The starting design was a 121-residue nanobody modelled against the UPF0166 protein MJ1524, from Methanocaldococcaceae. It lay across a helical face of the target, with its CDR3 running alongside a neighbouring strand.

Target sequence: MIKAKILKIYLREGDKFEGELMYKHIMKILKREGISGATVYKGICGYGVRGVAEFDIFRLSVNLPVIIECVDIEENINRVLPKLYEVIKNNGLIIITDCHVYKGETYE

Starting nanobody: EVQLVESGGGTVQPGGSLRLSCEVSGTIFKIYVMGWDRQAPGKQRELVATIAINGSIMYADSVKGRFAISRDKDKNTVYLEMNNLKPEDTAVYYCDVLYSRPGSDVLLTSWGQGTQVTVSS

Modelled complex:
């Protein structure tokens, strides 16, 4: 078991940074910085300070909530945070939670 | 609550130097990033420099080589040394922080009121 951090970033799918979709830009940062893996989830409904976002099958609503999640050791999470802060600033929610990871000693 | 107090702004001639400082106080568990943004009249706020909890530093291309960010490890204080100042550096400079409170997993952002830097001949 390895002590690790879960990083969660809450955005809207339509958020942009320098003309690129913000969630896509963040995923590039995470991969480039060597985060072992990351997943983007798309929410079907959510609310917050920017109001309610909801999928509507009759209208094909856009700008749904997205959550970017990754798990890594504290050193790696701390290394990536300033790059994420530059992109996100106050436009999203960042959560860091303690966890333990069973990873097995599988090296390539 | 977290408070950020900037100081060190002022008016200088082109080529001059200023040193900004920002003291962060309040209920803090960890500070992950400290930084400086700036906003000139009629323009969008832009990142100037950041320093992270692991010591890594980033600069905007427009200030690289001229500005230096540093922090005091014993205080929650960040500095911006600005050298070879140009009229384009004229802006209100804001200190900002990415931090957490004790017992919370949520990261929070706070900014100061800003300090005016004016570069004119």
């Amino acid at each position: 078991m390895i002590k690790a951090k879960i990083l969660k970033i809450y955005l809207r799918e339509g958020d942009k940074f320098e003309g690129e979709l913000m969630y896509k830009h963040i995923m590039k940062i995470l991969k480039r910085e060597g985060i072992s893996g990351a997943t983007v989830y798309k929410g079907i409904c959510g609310y917050g300070v920017r109001g309610v976002a909801e999928f509507d099958i009759f209208r094909l609503s856009v700008n749904l909530p997205v959550i970017i999640e990754c798990v890594d050791i504290e050193e790696n999470i701390n290394r990536v945070l300033p790059k994420l802060y530059e992109v996100i600033k106050n436009n999203g929610l960042i959560i860091i939670t303690d966890c333990h990871v069973y990873k097995g000693e599988t090296y390539e | 609550e977290v408070q950020l107090v900037e100081s060190g702004g002022g008016t200088v001639q082109p080529g001059g130097s200023l040193r900004l400082s920002c003291e962060v106080s309040g209920t803090i568990f960890k500070i992950y990033v400290m930084g400086w943004d700036r906003q000139a009249p009629g323009k969008q706020r832009e990142l100037v420099a950041t320093i992270a909890i692991n010591g890594s530093i980033m600069y905007a291309d427009s200030v690289k080589g001229r500005f230096a960010i540093s922090r005091d490890k014993d205080k929650n204080t960040v500095y911006l040394e600005m050298n070879n100042l140009k009229p384009e550096d004229t802006a209100v400079y804001y200190c900002d922080v990415l931090y957490s409170r004790p017992g919370s997993d949520v990261l929070l952002t706070s900014w100061g009121q800003g300090t005016q830097v004016t570069v004119s001949s």

The structures and changes in binding described here were all computed, and none was measured. Residues are numbered sequentially along each chain, not by an antibody scheme.

Along the strand, binder Asp105 and Leu107 made backbone hydrogen bonds to target Ile96 and Ile94. On the helical face, target Leu81, Pro82 and Tyr85 were covered by binder side chains including Tyr32, Val33, Met58 and Leu98. Salt bridges joined binder Lys30 to target Glu74, and binder Asp37 and Asp96 to target Lys89. Every edit was made in the nanobody, and each mutant was compared with the working design, the best one up to that point.

The model suggested that Tyr32 to Phe, Val33 to Ile and Asp105 to Arg together greatly hindered recognition of the target. Tyr32 had rested against target Leu81 and Ile96, Val33 against Pro82 and Tyr85, and Asp105 had hydrogen-bonded to Thr97. The mutant could not be placed reliably, and no single edit could be blamed.

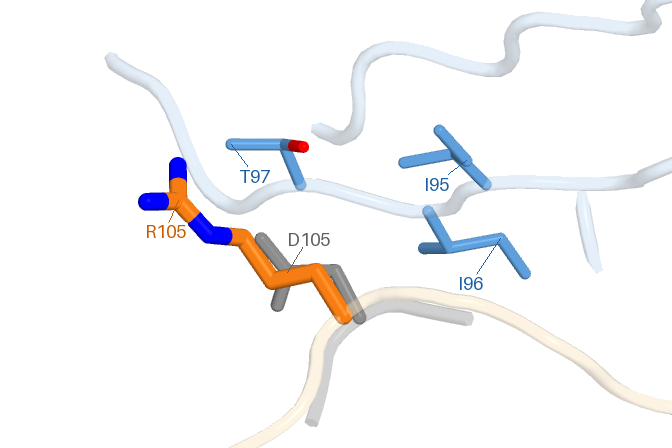
Asp105 to Arg beside target Ile95, Ile96 and Thr97, with the old side chain gray, the new one orange and the target's residues blue. The close-ups each come from a single predicted structure, whose polar contacts are dashed; only those that persist from model to model count as bonds in the text.

The Thr109 to Asp mutant's predicted grip was far looser than before. The threonine had leaned on target Tyr85, and the aspartate's position was uncertain. A charge beside that ring may have been costly to strip of water.

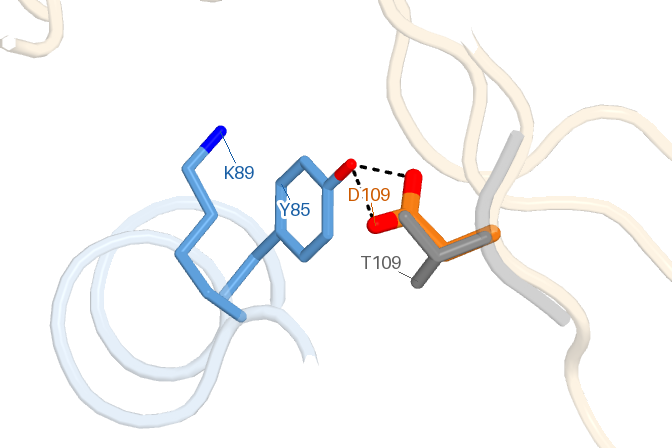
Thr109 to Asp, with target Tyr85 and Lys89.

In a word, the prediction for Val106 to Tyr was worse. Valine had sat against target Ile95, between the binder residues that paired with the strand. A large ring might have disturbed that pairing, though there was no dependable pose to check.

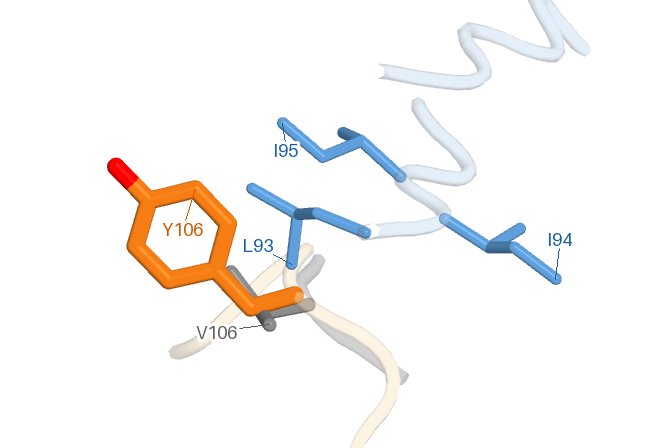
Val106 to Tyr, with target Leu93, Ile94 and Ile95.

Consider Val33 to Ile, Asn54 to Asp and Met58 to Arg. Together they raised the predicted affinity, and this mutant became the working design. Ile33 kept valine's contacts and also reached target Leu81, while Asp54, like the asparagine, only grazed Asn78 and Arg79. Arg58 lay along target Pro82 and Lys83 as methionine had, adding a salt bridge to Glu86 that plausibly outweighed the like charge of Lys83. Binder Asp96, meanwhile, eased away from target Tyr85. The gain could not be divided among the edits.

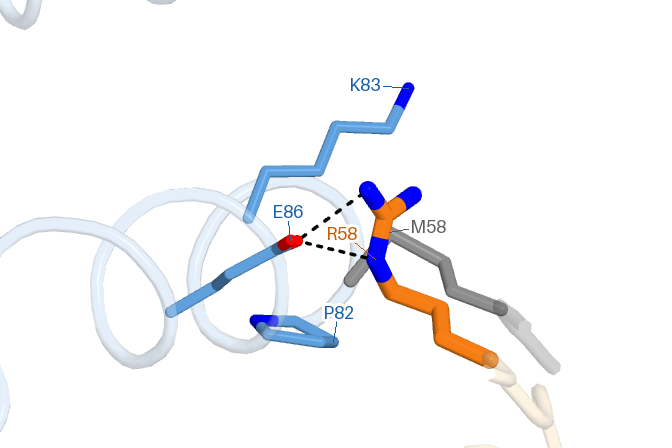
Met58 to Arg, with target Pro82, Lys83 and Glu86.

The model indicated that Asp96 to Leu enhanced recognition, and the edit was carried forward. By then the aspartate was only brushing target Tyr85 and Lys89. Leucine settled against Tyr85, as did binder Leu47, although binder Ile33 lost touch with target Leu81. An aromatic ring probably made a better neighbour for a hydrocarbon than for a poorly paired carboxylate.

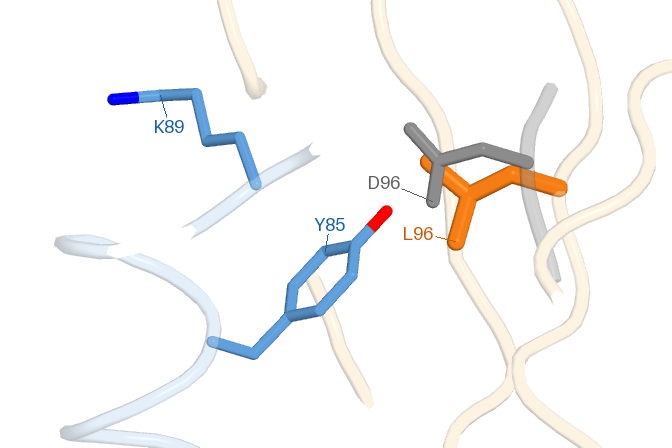
Asp96 to Leu, with target Tyr85 and Lys89.

With Asp54 to Tyr, Arg58 to Glu and Asp105 to Glu, the computed grip was much looser than the working design's. No trustworthy pose emerged. Reversing the charge at 58 would have turned the salt bridge with target Glu86 into a repulsion, but the ring at 54 or the longer acid beside target Thr97 could also have contributed.

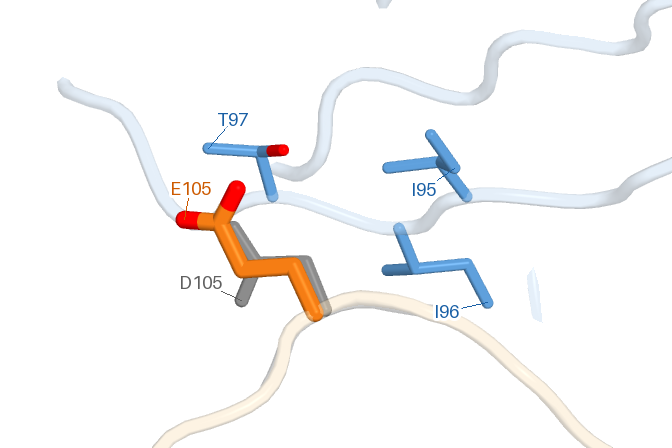
Asp105 to Glu, with target Ile95, Ile96 and Thr97.

If I had to sum up the prediction for Tyr32 to Glu, Asp54 to Ile and Thr109 to Ile, it would be far worse. The new contacts were unresolved. Glutamate seemed a poor match for target Leu81 and Ile96, the nonpolar partners of Tyr32, though its effect was not separable from the others.

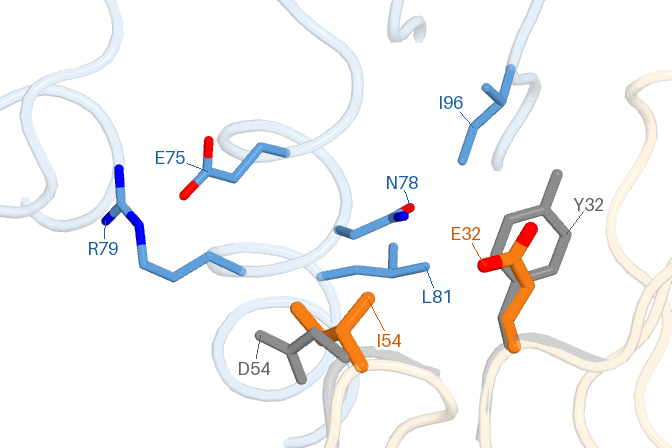
Tyr32 to Glu and Asp54 to Ile, laid onto the working design's pose, with target Glu75, Asn78, Arg79, Leu81 and Ile96.

Take Asp105 to His, Leu107 to His and Thr109 to Tyr. Expected affinity fell sharply, and the model found no convincing placement. Leu107 had nestled among target Leu81, Ile94 and Ile96, an oily site unlikely to welcome a polar ring. Both strand-pairing residues had changed along with 109, so the cause stayed ambiguous.

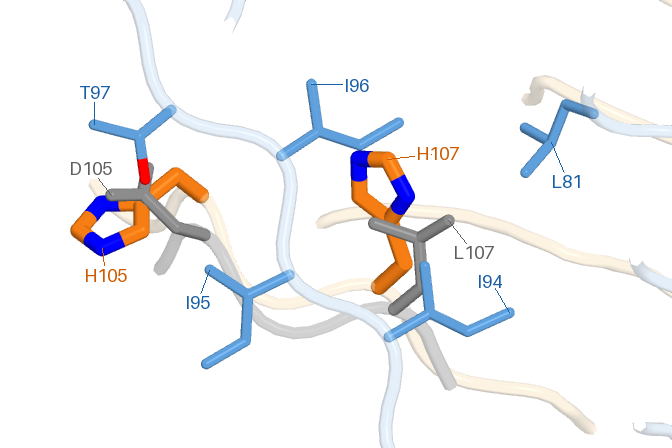
Leu107 to His and Asp105 to His, laid onto the working design's pose, with target Leu81 and Ile94 through Thr97.

The model suggested that Asp54 to Ile alone severely hindered recognition. Isoleucine pressed on target Asn78, which aspartate had scarcely reached, but binder Ile53 lost its own contact there. The edit may simply have displaced its neighbour while giving up a useful negative charge near target Arg79.

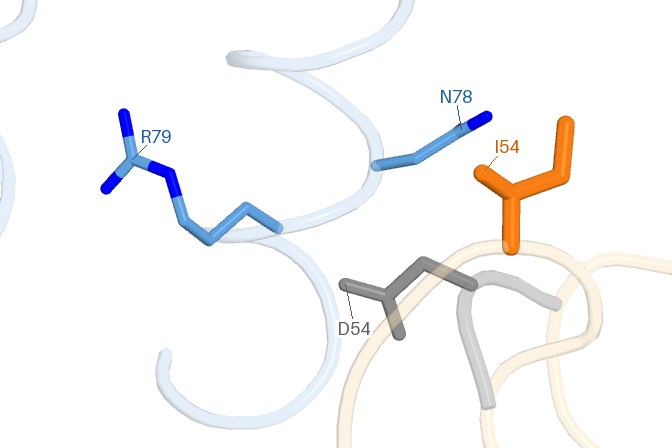
Asp54 to Ile, with target Asn78 and Arg79.

The Tyr32 to Gly mutant's modelled hold was far weaker, and its pose was uncertain. Glycine removed the ring that had covered target Leu81 and Ile96, and may also have made CDR1 more flexible.

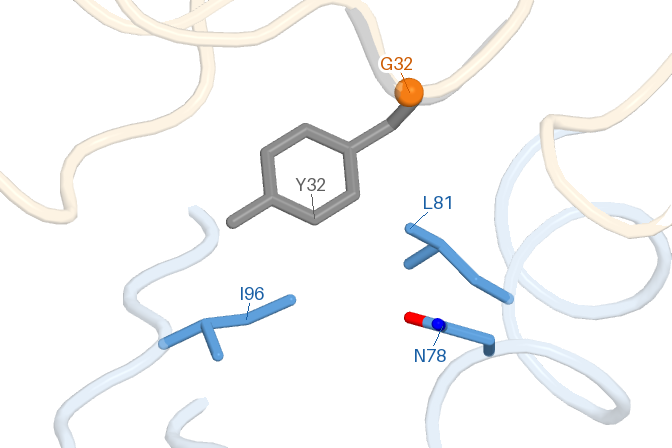
Tyr32 to Gly, laid onto the working design's pose, with target Asn78, Leu81 and Ile96.

For Tyr32 to Gly combined with Leu98 to Asp and Asp105 to Arg, the computed verdict was much worse. Besides losing the ring, this mutant put a charge where leucine had met target Leu81 and Tyr85, and replaced the acid beside Thr97. No reliable structure showed the consequences, and the glycine alone had already been enough for a large loss.

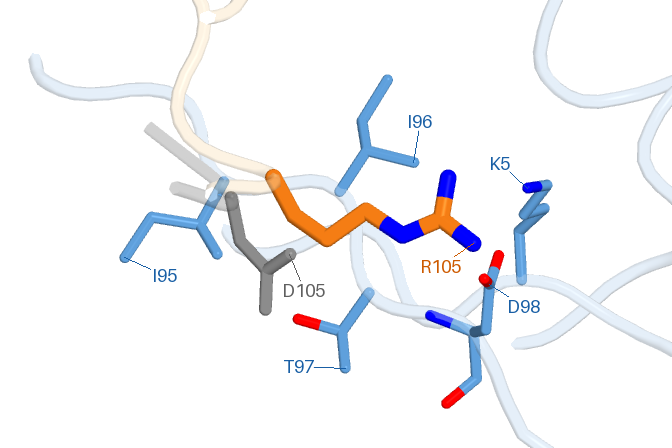
Asp105 to Arg, laid onto the working design's pose, with target Lys5 and Ile95 through Asp98.

Consider Thr109 to Ala. Predicted affinity dropped steeply, leaving the binder without a well-defined position. In the working design the threonine only skimmed target Tyr85 and Asn90, so the contacts did not explain this. Since aspartate had also fared badly here, threonine perhaps supported the shape of CDR3.

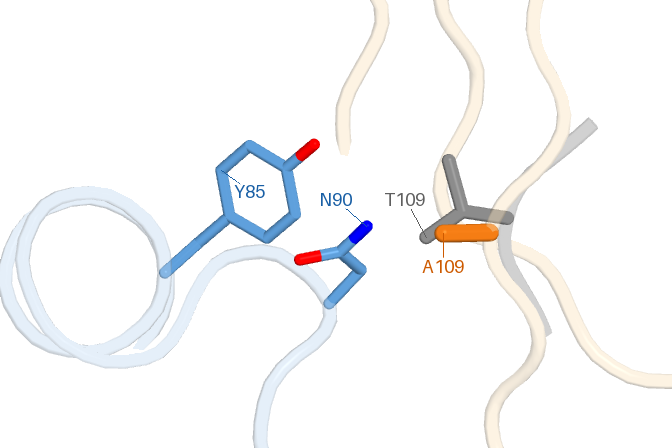
Thr109 to Ala, with target Tyr85 and Asn90.

According to the model, Arg58 to Ile strongly impaired recognition. Isoleucine still touched target Pro82 and Lys83, but the packing and salt bridge with Glu86 were gone. That charge pair was apparently worth more than relief from the repulsion with Lys83.

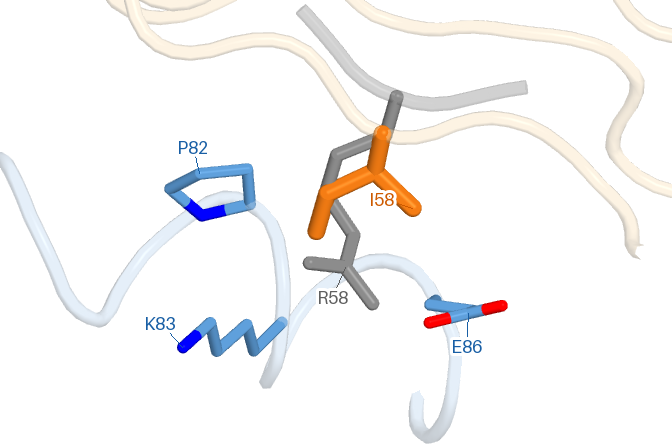
Arg58 to Ile, with target Pro82, Lys83 and Glu86.

With Arg58 to Tyr, Val106 to Phe and Thr109 to Glu, the predicted grip was far looser. Phe106 added target Leu93 to its Ile95 contact, and Glu109 hydrogen-bonded to Tyr85. Tyr58, however, left Pro82 and Lys83 and met Glu86 without a salt bridge, while binder Leu47 and Leu98 lost target Glu86 and Leu81, respectively. The new contacts seemingly did not repay those losses.

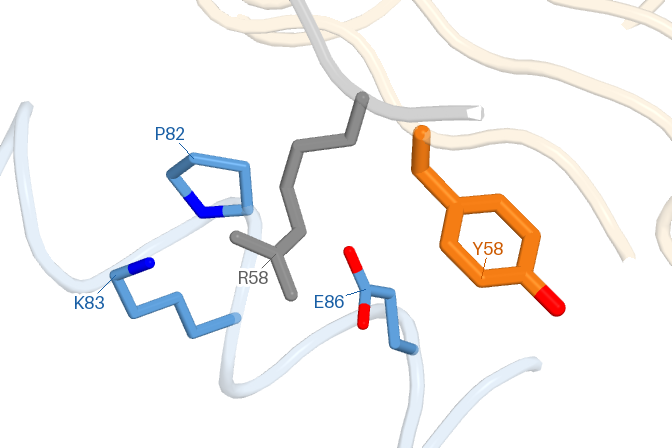
Arg58 to Tyr, with target Pro82, Lys83 and Glu86.

Put briefly, Leu98 to Trp was predicted to be far worse. Tryptophan kept target Leu81 and Tyr85 and reached Ile94, and binder Val106 gained target Leu93, but binder Leu107 came away from Leu81. I suspect the indole crowded a patch that leucine already filled well.

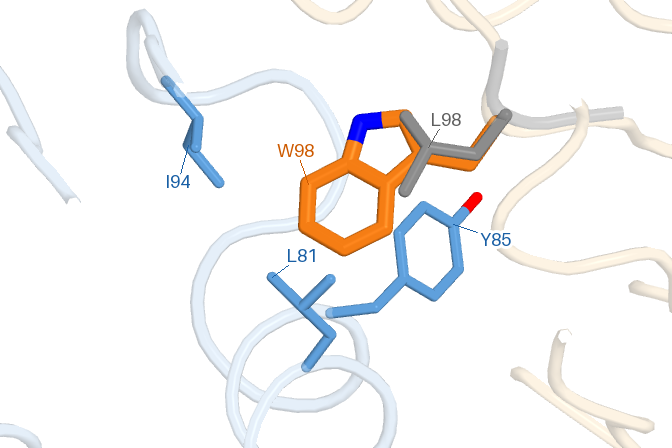
Leu98 to Trp, with target Leu81, Tyr85 and Ile94.

Take Tyr32 to His, Ile33 to Leu and Thr109 to Ile. Computed affinity was greatly lowered, and the new contacts could not be established. A smaller, more polar ring beside target Leu81 and Ile96, altered branching against Pro82 and Tyr85, or the loss of the threonine could each have mattered.

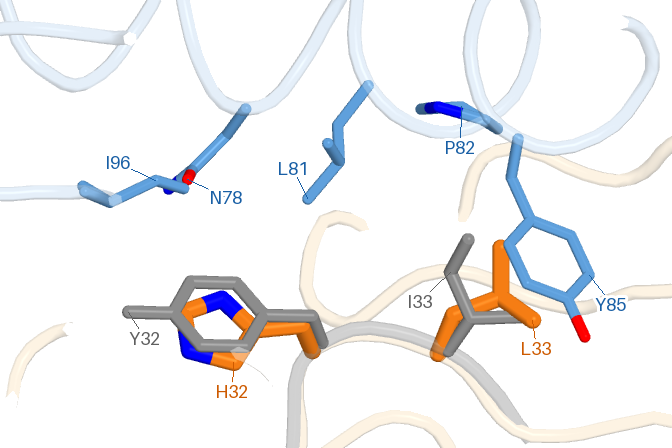
Ile33 to Leu and Tyr32 to His, laid onto the working design's pose, with target Asn78, Leu81, Pro82, Tyr85 and Ile96.

The best design overall carried Val33 to Ile, Asn54 to Asp, Met58 to Arg and Asp96 to Leu. It was predicted to bind far better than the start, with moderate confidence in the modelled interface.

Final nanobody: EVQLVESGGGTVQPGGSLRLSCEVSGTIFKIYIMGWDRQAPGKQRELVATIAIDGSIRYADSVKGRFAISRDKDKNTVYLEMNNLKPEDTAVYYCLVLYSRPGSDVLLTSWGQGTQVTVSS

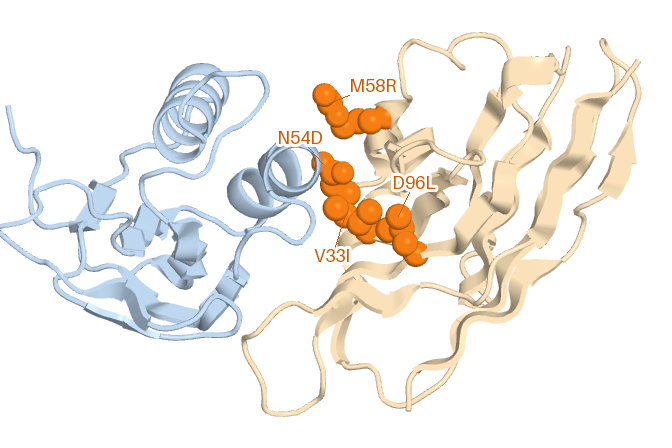
The whole final complex, with the target pale blue, the binder pale orange and the side chains that differ from the start as orange spheres.

The predictions favored a binder that covered target Leu81, Pro82 and Tyr85 with well-fitted, largely nonpolar side chains: tyrosine at 32, isoleucine at 33 and leucines at 96 and 98. They preferred arginine at 58, within reach of target Glu86, aspartate over isoleucine at 54, and threonine at 109 despite its slight contact. Along the target's strand, the favored design kept binder Asp105, Val106 and Leu107 and the backbone pairing there, although only 106 was edited alone. The changes to avoid, on these predictions, were stripping the ring from 32, giving up the positive charge at 58, replacing Thr109, and putting bulky aromatics at 98 or 106, even when they offered new contacts.